# A nanobody against NADH-quinone oxidoreductase subunit C

Our starting design was a 116-residue nanobody, modelled against a mostly helical face of NADH-quinone oxidoreductase subunit C from a Candidatus Bathyarchaeota archaeon.

The target sequence: MIEVLNSLRDLLGSDLFDFYRDRYGRYYLLTKAERILDVVGLIVKFDGRFIALSANDLGSLGFELIYHFDFSGFGEPHVVSIKVRVSRENPVIKSIVNIVEAANWAEREIMELMGVKFEGHPDPRRLFLPYAWPKEEVA

The starting nanobody: EVQLQASGGGLVQAGGSLRLSCAASRSISNVILQGWYRQAPGKQRELVASITLTDSTLYPDSVKGRFAISRDNAENTVYLQMNSLKPEDTAVYYCNTFAAGRRDFWGQGTQVTVSS

The two are predicted to dock like this:
């Protein structure tokens, strides 16, 4: 756990905008949306397991995406959460599904609920329209 | 089956330099991280350098400023330039490629020995 947190700190450098522990003992890091693939790749390399992806609507400040990982495989049952922000005007971030297949449904849900686009998602069309919905009849 | 071959180790005096190479037998798709690790006798294997999808690099404090990782994707090769070597850098050095689908490839290692 401490090793992976130190590695994330070293990886991100000045792109690490915030690092704290909440009242439940969970660790949070805030970084640029552009760094998400590097961060997730490092986490998975250190045997972090994807738990969930959540999103908060920040109004005029845009959206905050929170990627939750569990490191109980190190014998330390700790959660590390990665926070990134995307603008409301251009709410786009790279999909992590090619690194973490389990994120597929969470990214699709957030696309539908909040309109955040995940670049490189394997099947983004299924998320925006029902499988049987004709495209030419979208009203 | 992909094979990683680490080479370039040897005996060098303190303050010297070595360049390690890690050649893959073929291209690996969807690489996430590539890196170098080292293990001294009786010690745990430790990270020495990593390079990410976006060419961001990561070094522990013990080697920062002395070691540099790079790669040549056209040659399927990752390099570690080691400068200002110290006796405590003596170890077997292993290269690693981590790719999507939880594919984790390790080389057999190359011995680096730094004499005082």
């Amino acid at each position: 756990m401490i090793e992976v947190l130190n590695s994330l700190r070293d990886l991100l450098g000045s792109d690490l905008f915030d690092f704290y522990r909440d009242r439940y003992g969970r660790y949070y890091l805030l970084t640029k949306a552009e760094r998400i693939l590097d961060v997730v790749g490092l986490i998975v390399k250190f045997d972090g397991r994807f738990i969930a992806l959540s999103a908060n609507d920040l109004g005029s400040l845009g959206f905050e995406l929170i990627y939750h990982f569990d490191f109980s495989g190190f014998g330390e049952p700790h959660v590390v959460s990665i926070k990134v922000r995307v603008s409301r005007e251009n709410p786009v971030i790279k999909s992590i599904v090619n690194i973490v297949e389990a994120a597929n449904w969470a990214e699709r849900e957030i696309m539908e609920l909040m309109g955040v686009k995940f670049e490189g998602h394997p099947d983004p069309r299924r998320l925006f329209l029902p499988y049987a919905w004709p495209k030419e009849e979208v009203a | 089956e992909v094979q990683l071959q680490a080479s370039g180790g040897g005996l060098v005096q303190a303050g010297g330099s070595l360049r390690l190479s890690c050649a893959a037998s073929r291209s690996i798709s969807n690489v996430i991280l590539q890196g170098w690790y080292r293990q001294a006798p009786g010690k745990q294997r430790e990270l020495v350098a990593s390079i990410t999808l976006t060419d961001s690099t990561l070094y522990p404090d013990s080697v920062k400023g002395r070691f540099a990782i790079s790669r040549d994707n056209a040659e399927n090769t990752v390099y570690l330039q080691m400068n200002s070597l110290k006796p405590e850098d003596t170890a077997v050095y292993y290269c690693n490629t981590f790719a999507a689908g939880r594919r984790d490839f390790w080389g057999q290692g190359t011995q680096v020995t730094v004499s005082s």

Numbering runs sequentially along each chain, without an antibody scheme. Every structure and change in binding here was computed, and none was measured.

From CDR1, I32 lay against target G41 and I99, and L33 against target L42 and K45. In CDR2, T52, T54 and S56 hydrogen-bonded to target D38, while L53 met target L37 and L58 rested on target S7, D10 and L42. CDR3 surrounded target K45, with a hydrogen bond from N96, a salt bridge from D104, and the ring of F98, which also covered target V44.

## CDR3 at target V44 and K45

For the first variant, F98->Y, predicted binding was far weaker than for the starting design, which remained our reference, the best design so far. Phenylalanine had covered target V44 and K45, whereas the tyrosine variant could not be placed reliably. Perhaps the added hydroxyl found neither room nor a partner.

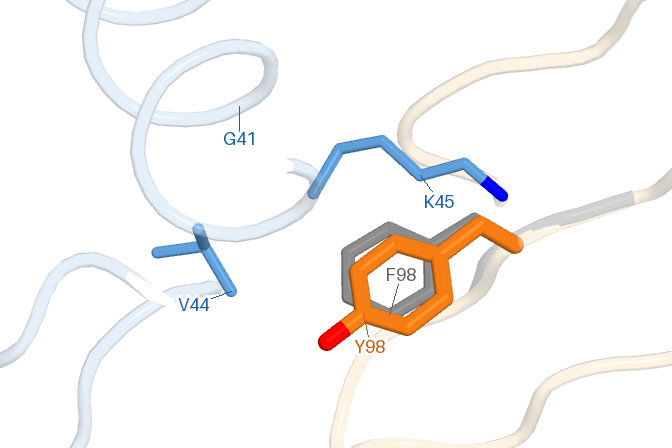
Binder F98->Y beside target G41, V44 and K45, with the old side chain gray, the new one orange and target residues blue. The close-ups each come from a single predicted structure, whose polar contacts are dashed; only those that persist from model to model count as bonds in the text.

## CDR1 and CDR2 along the target helices

In this binder, Y59->H boosted predicted binding, giving us a new reference. Both side chains only grazed target D10, so their own contacts did not explain the gain. The neighbouring binder residue L58 picked up target L11, which suggested an indirect effect.

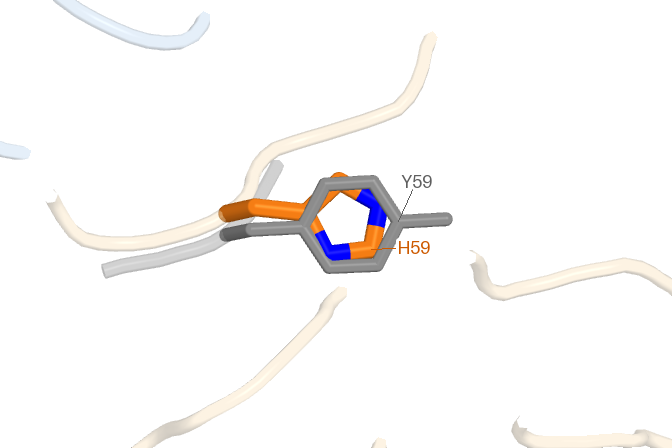
Binder Y59->H, with no target residue near enough to draw.

Incorporating T52->H and T57->M was predicted to reduce affinity sharply, and neither was kept. Binder T52 had hydrogen-bonded to target D38, while T57 only brushed target L11. The variant had no dependable placement. An imidazole may have crowded the aspartate, though the two mutations were not separated.

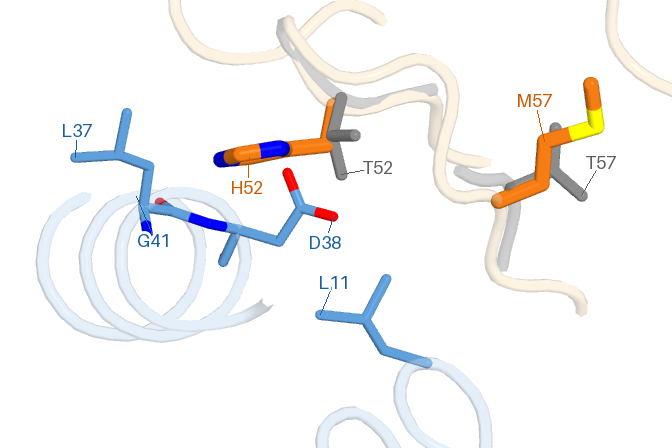
Binder T52->H and T57->M laid onto the earlier pose, with target L11, L37, D38 and G41.

L33->F with A100->P yielded a far looser binder in the model, so the reference stood. Binder L33 had fitted against target L42 and K45, and A100 had skimmed target N98, but now the binding position was uncertain. The larger ring might have been a poor fit, or proline might have distorted CDR3.

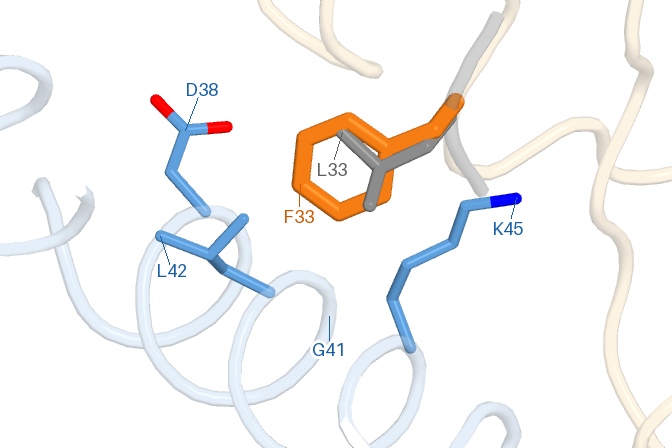
Binder L33->F with target D38, G41, L42 and K45.

The affinity prediction for S56->A showed no real departure from the reference, and serine stayed. Alanine gave up the hydrogen bond to target D38, leaving only glancing contact with target L11, R35 and D38. That bond seemed dispensable, possibly because binder T52 and T54 could still satisfy the carboxylate.

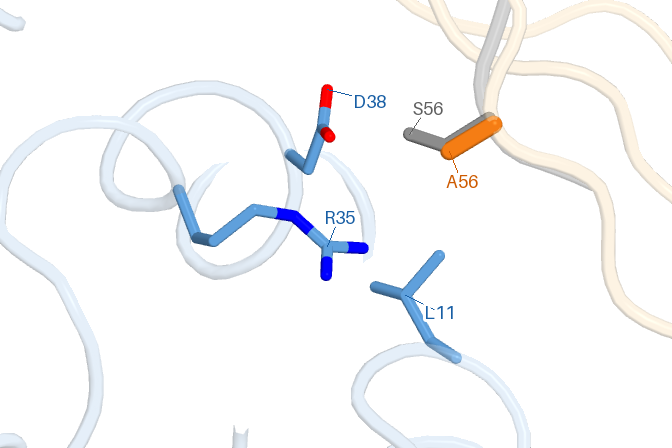
Binder S56->A with target L11, R35 and D38.

For the variant with T57->Y and L58->I, expected binding was stronger than the reference's, and both mutations were carried forward. Binder Y57 remained peripheral, near target D10 and L11. Where leucine had met target S7, D10 and L11, isoleucine also reached L42, and binder H59 gained a backbone hydrogen bond to target D10. Isoleucine branches closer to the backbone, which may have suited the two target leucines, but neither mutation was tested alone.

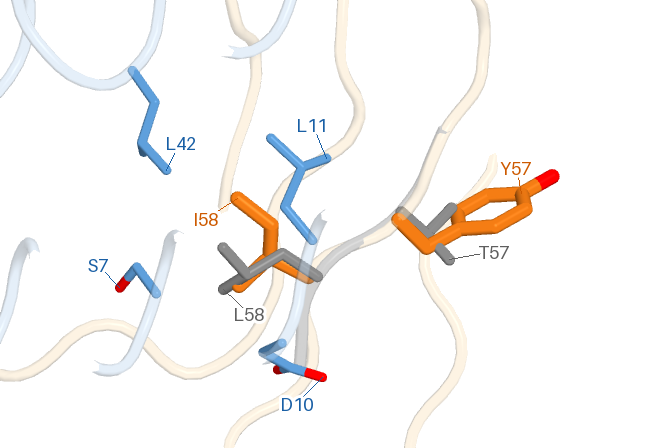
Binder T57->Y and L58->I with target S7, D10, L11 and L42.

In this new reference, S56->P with H59->Y greatly reduced predicted binding, and the pair was dropped. Binder S56 had hydrogen-bonded to target D38, and H59 had made its backbone bond to target D10. No trustworthy complex emerged afterwards. Since alanine had been tolerated at 56, proline's backbone constraint was a likelier cause than the missing hydroxyl, although the change at 59 could have contributed.

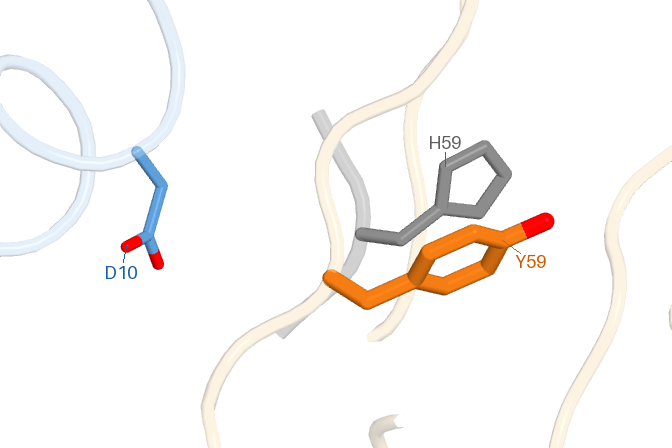
Binder H59->Y with target D10.

Incorporating L33->A and Y57->F lowered computed affinity by a wide margin, leaving the reference unchanged. Binder L33 had leaned on target L42 and K45, but alanine held no consistent contact. F57 stayed at the margin near target L11, much as tyrosine had. The lost hydrophobic packing at 33 looked like the larger cost.

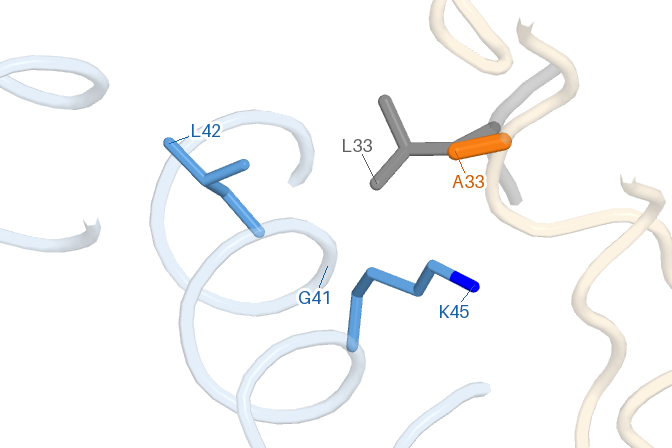
Binder L33->A with target G41, L42 and K45.

I58->Y, applied alone, yielded a far looser predicted binder and was discarded. Isoleucine had nestled among target S7, D10, L11 and L42, while the tyrosine variant found no convincing position. A long, rigid ring probably demanded more room than this patch offered.

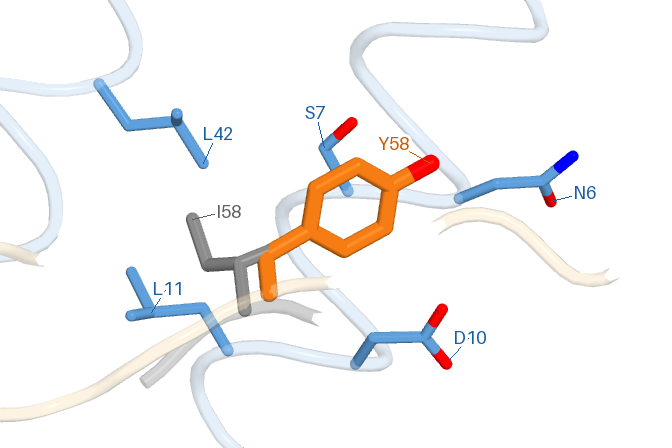
Binder I58->Y with target N6, S7, D10, L11 and L42.

The affinity forecast for I58->V was a decline from the reference, so isoleucine stayed. Valine kept target S7, L11 and L42 but lost D10, and binder S56 lost its hydrogen bond to target D38. Being one carbon smaller, valine may have filled the space less well and let the loop shift.

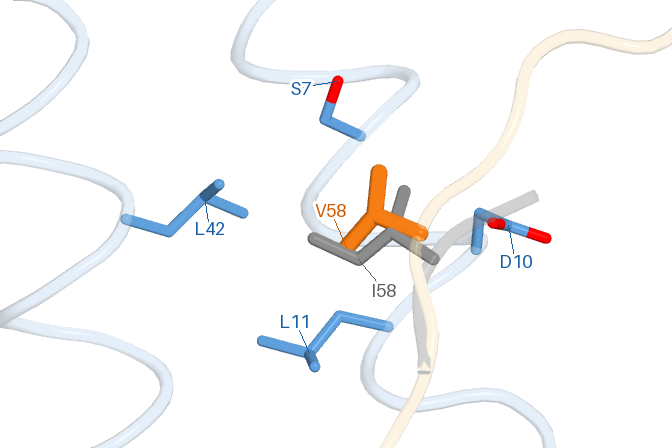
Binder I58->V with target S7, D10, L11 and L42.

## The flanks at target V44, D47 and D10

For the variant with F98->Y and R102->T, expected binding was far weaker than the reference's, and neither mutation was retained. Binder F98 had covered target V44 and K45, and in this reference R102 formed a salt bridge with target D47. The new complex was too uncertain to interpret. F98->Y had already been very costly alone, so it may have sufficed here.

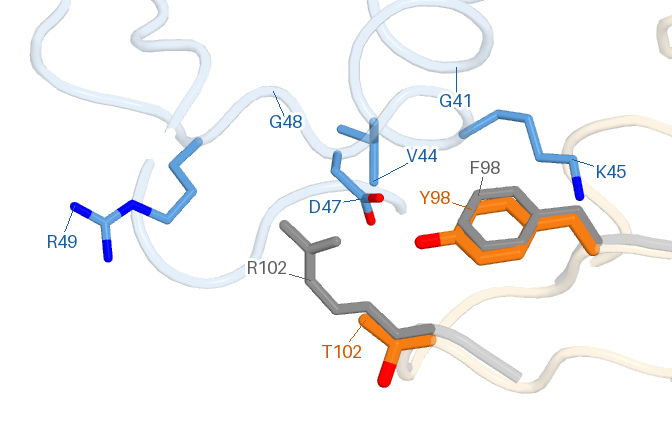
Binder F98->Y and R102->T laid onto the earlier pose, with target residues including V44, K45 and D47.

In this binder, H59->Y with R102->Y strengthened modelled binding, and the variant became the reference. Position 102 traded its salt bridge with target D47 for packing against target V44. Position 59, tyrosine once more, lost the backbone bond to target D10 and only brushed it. That aspartate also lost its contact with binder I58 and its salt bridge with binder K64, while the like-charged binder D61 came close. Given those losses, an aromatic ring on the hydrophobic valine was the plausible source of the gain, though no variant isolated it.

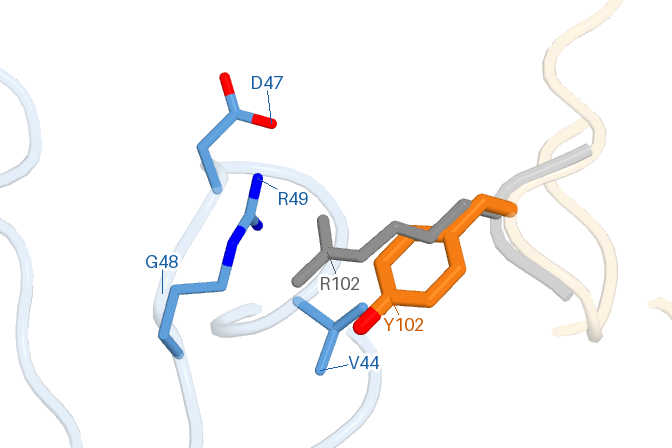
Binder R102->Y with target V44, D47, G48 and R49.

## The centre at target L37, D38 and L42

Incorporating L53->N and T54->Y was predicted to cut affinity steeply, so the reference held. Binder L53 had rested on target L37, and T54 had hydrogen-bonded to target D38. The nanobody now sat differently, with N53 bonding to target D10 and Y54 against target N6. Losing a hydrophobic contact and a small hydrogen-bond donor together probably undermined the original arrangement.

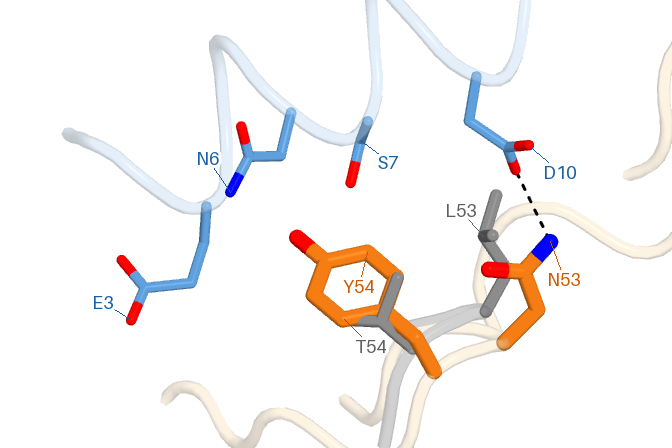
Binder L53->N and T54->Y, the old binder laid onto the new pose, with target E3, N6, S7 and D10.

L53->S with Y57->D yielded a much looser binder in the calculation and was set aside. Again the nanobody moved: S53 hydrogen-bonded to target D10, in place of leucine's contact with target L37. Binder Y57 had grazed target D10 and L11, but aspartate made no lasting contact. Both polar replacements at 53 thus accompanied a shift, although here repulsion between binder D57 and target D10 might also have mattered.

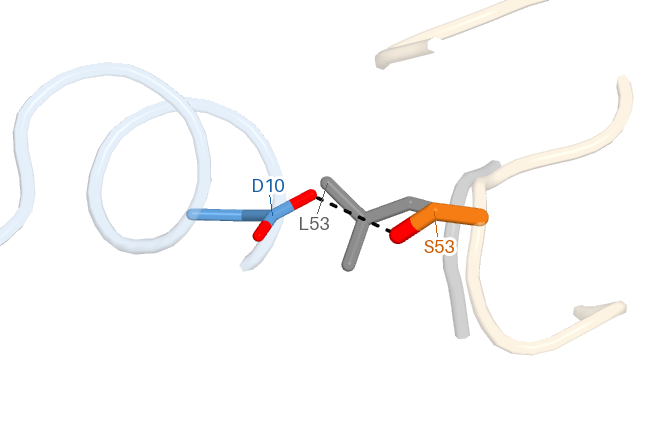
Binder L53->S, the old binder laid onto the new pose, with target D10.

The affinity prediction for L33->S with I58->Y was a large decline, and the reference was kept. Binder L33 had met target L42 and K45, and I58 target L11 and L42. In a different binding position, S33 had no stable partner and Y58 lay on target G75, E76 and P77. This fitted the earlier losses at both positions and suggested that aliphatic packing around target L42 helped hold the nanobody in place.

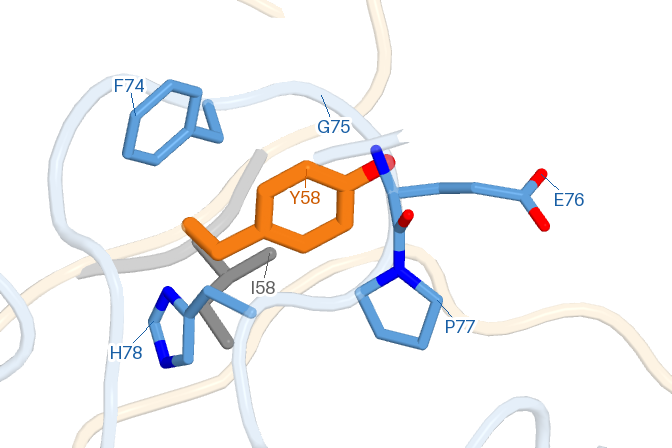
Binder I58->Y, the old binder laid onto the new pose, with target F74, G75, E76, P77 and H78.

## The whole interface

The best design was the variant made by H59->Y and R102->Y. With position 59 restored, it differed from the start by T57->Y, L58->I and R102->Y. Its predicted binding was far better than the starting design's, and its interface was modelled with confidence.

The final sequence: EVQLQASGGGLVQAGGSLRLSCAASRSISNVILQGWYRQAPGKQRELVASITLTDSYIYPDSVKGRFAISRDNAENTVYLQMNSLKPEDTAVYYCNTFAAGYRDFWGQGTQVTVSS

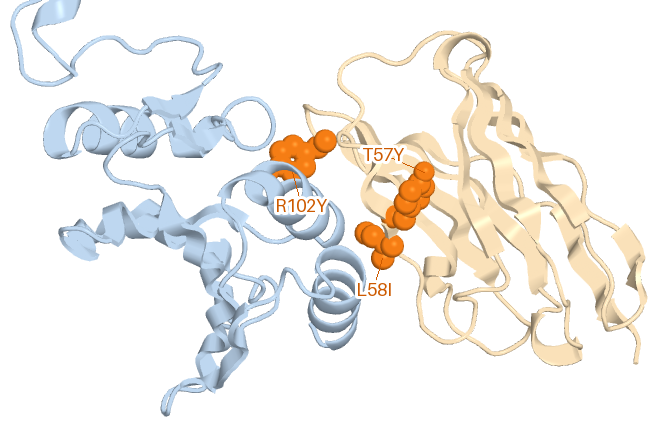
The whole final complex, with the target pale blue, the binder pale orange and side chains that differ from the start as orange spheres.

So what did this target want? The predictions favored medium-sized aliphatic side chains on its leucines: binder L33 on target L42, I58 on target L11 and L42, and probably L53 on target L37. Binder I32 also sat in the interface but was never varied. At target D38, they favored keeping the small hydroxyl-bearing T52 and T54, while the hydroxyl of S56 was optional. Around target V44 and K45, they favored phenylalanine at 98 and apparently tyrosine at 102, alongside the unchanged polar partners N96 and D104.

The predictions argued against tyrosine at binder positions 58 and 98, and less strongly against valine at 58. On the less certain evidence of paired mutations, they also favored avoiding a larger or smaller residue at 33, rings at 52 and 54, polar side chains at 53, and proline at 56 or 100.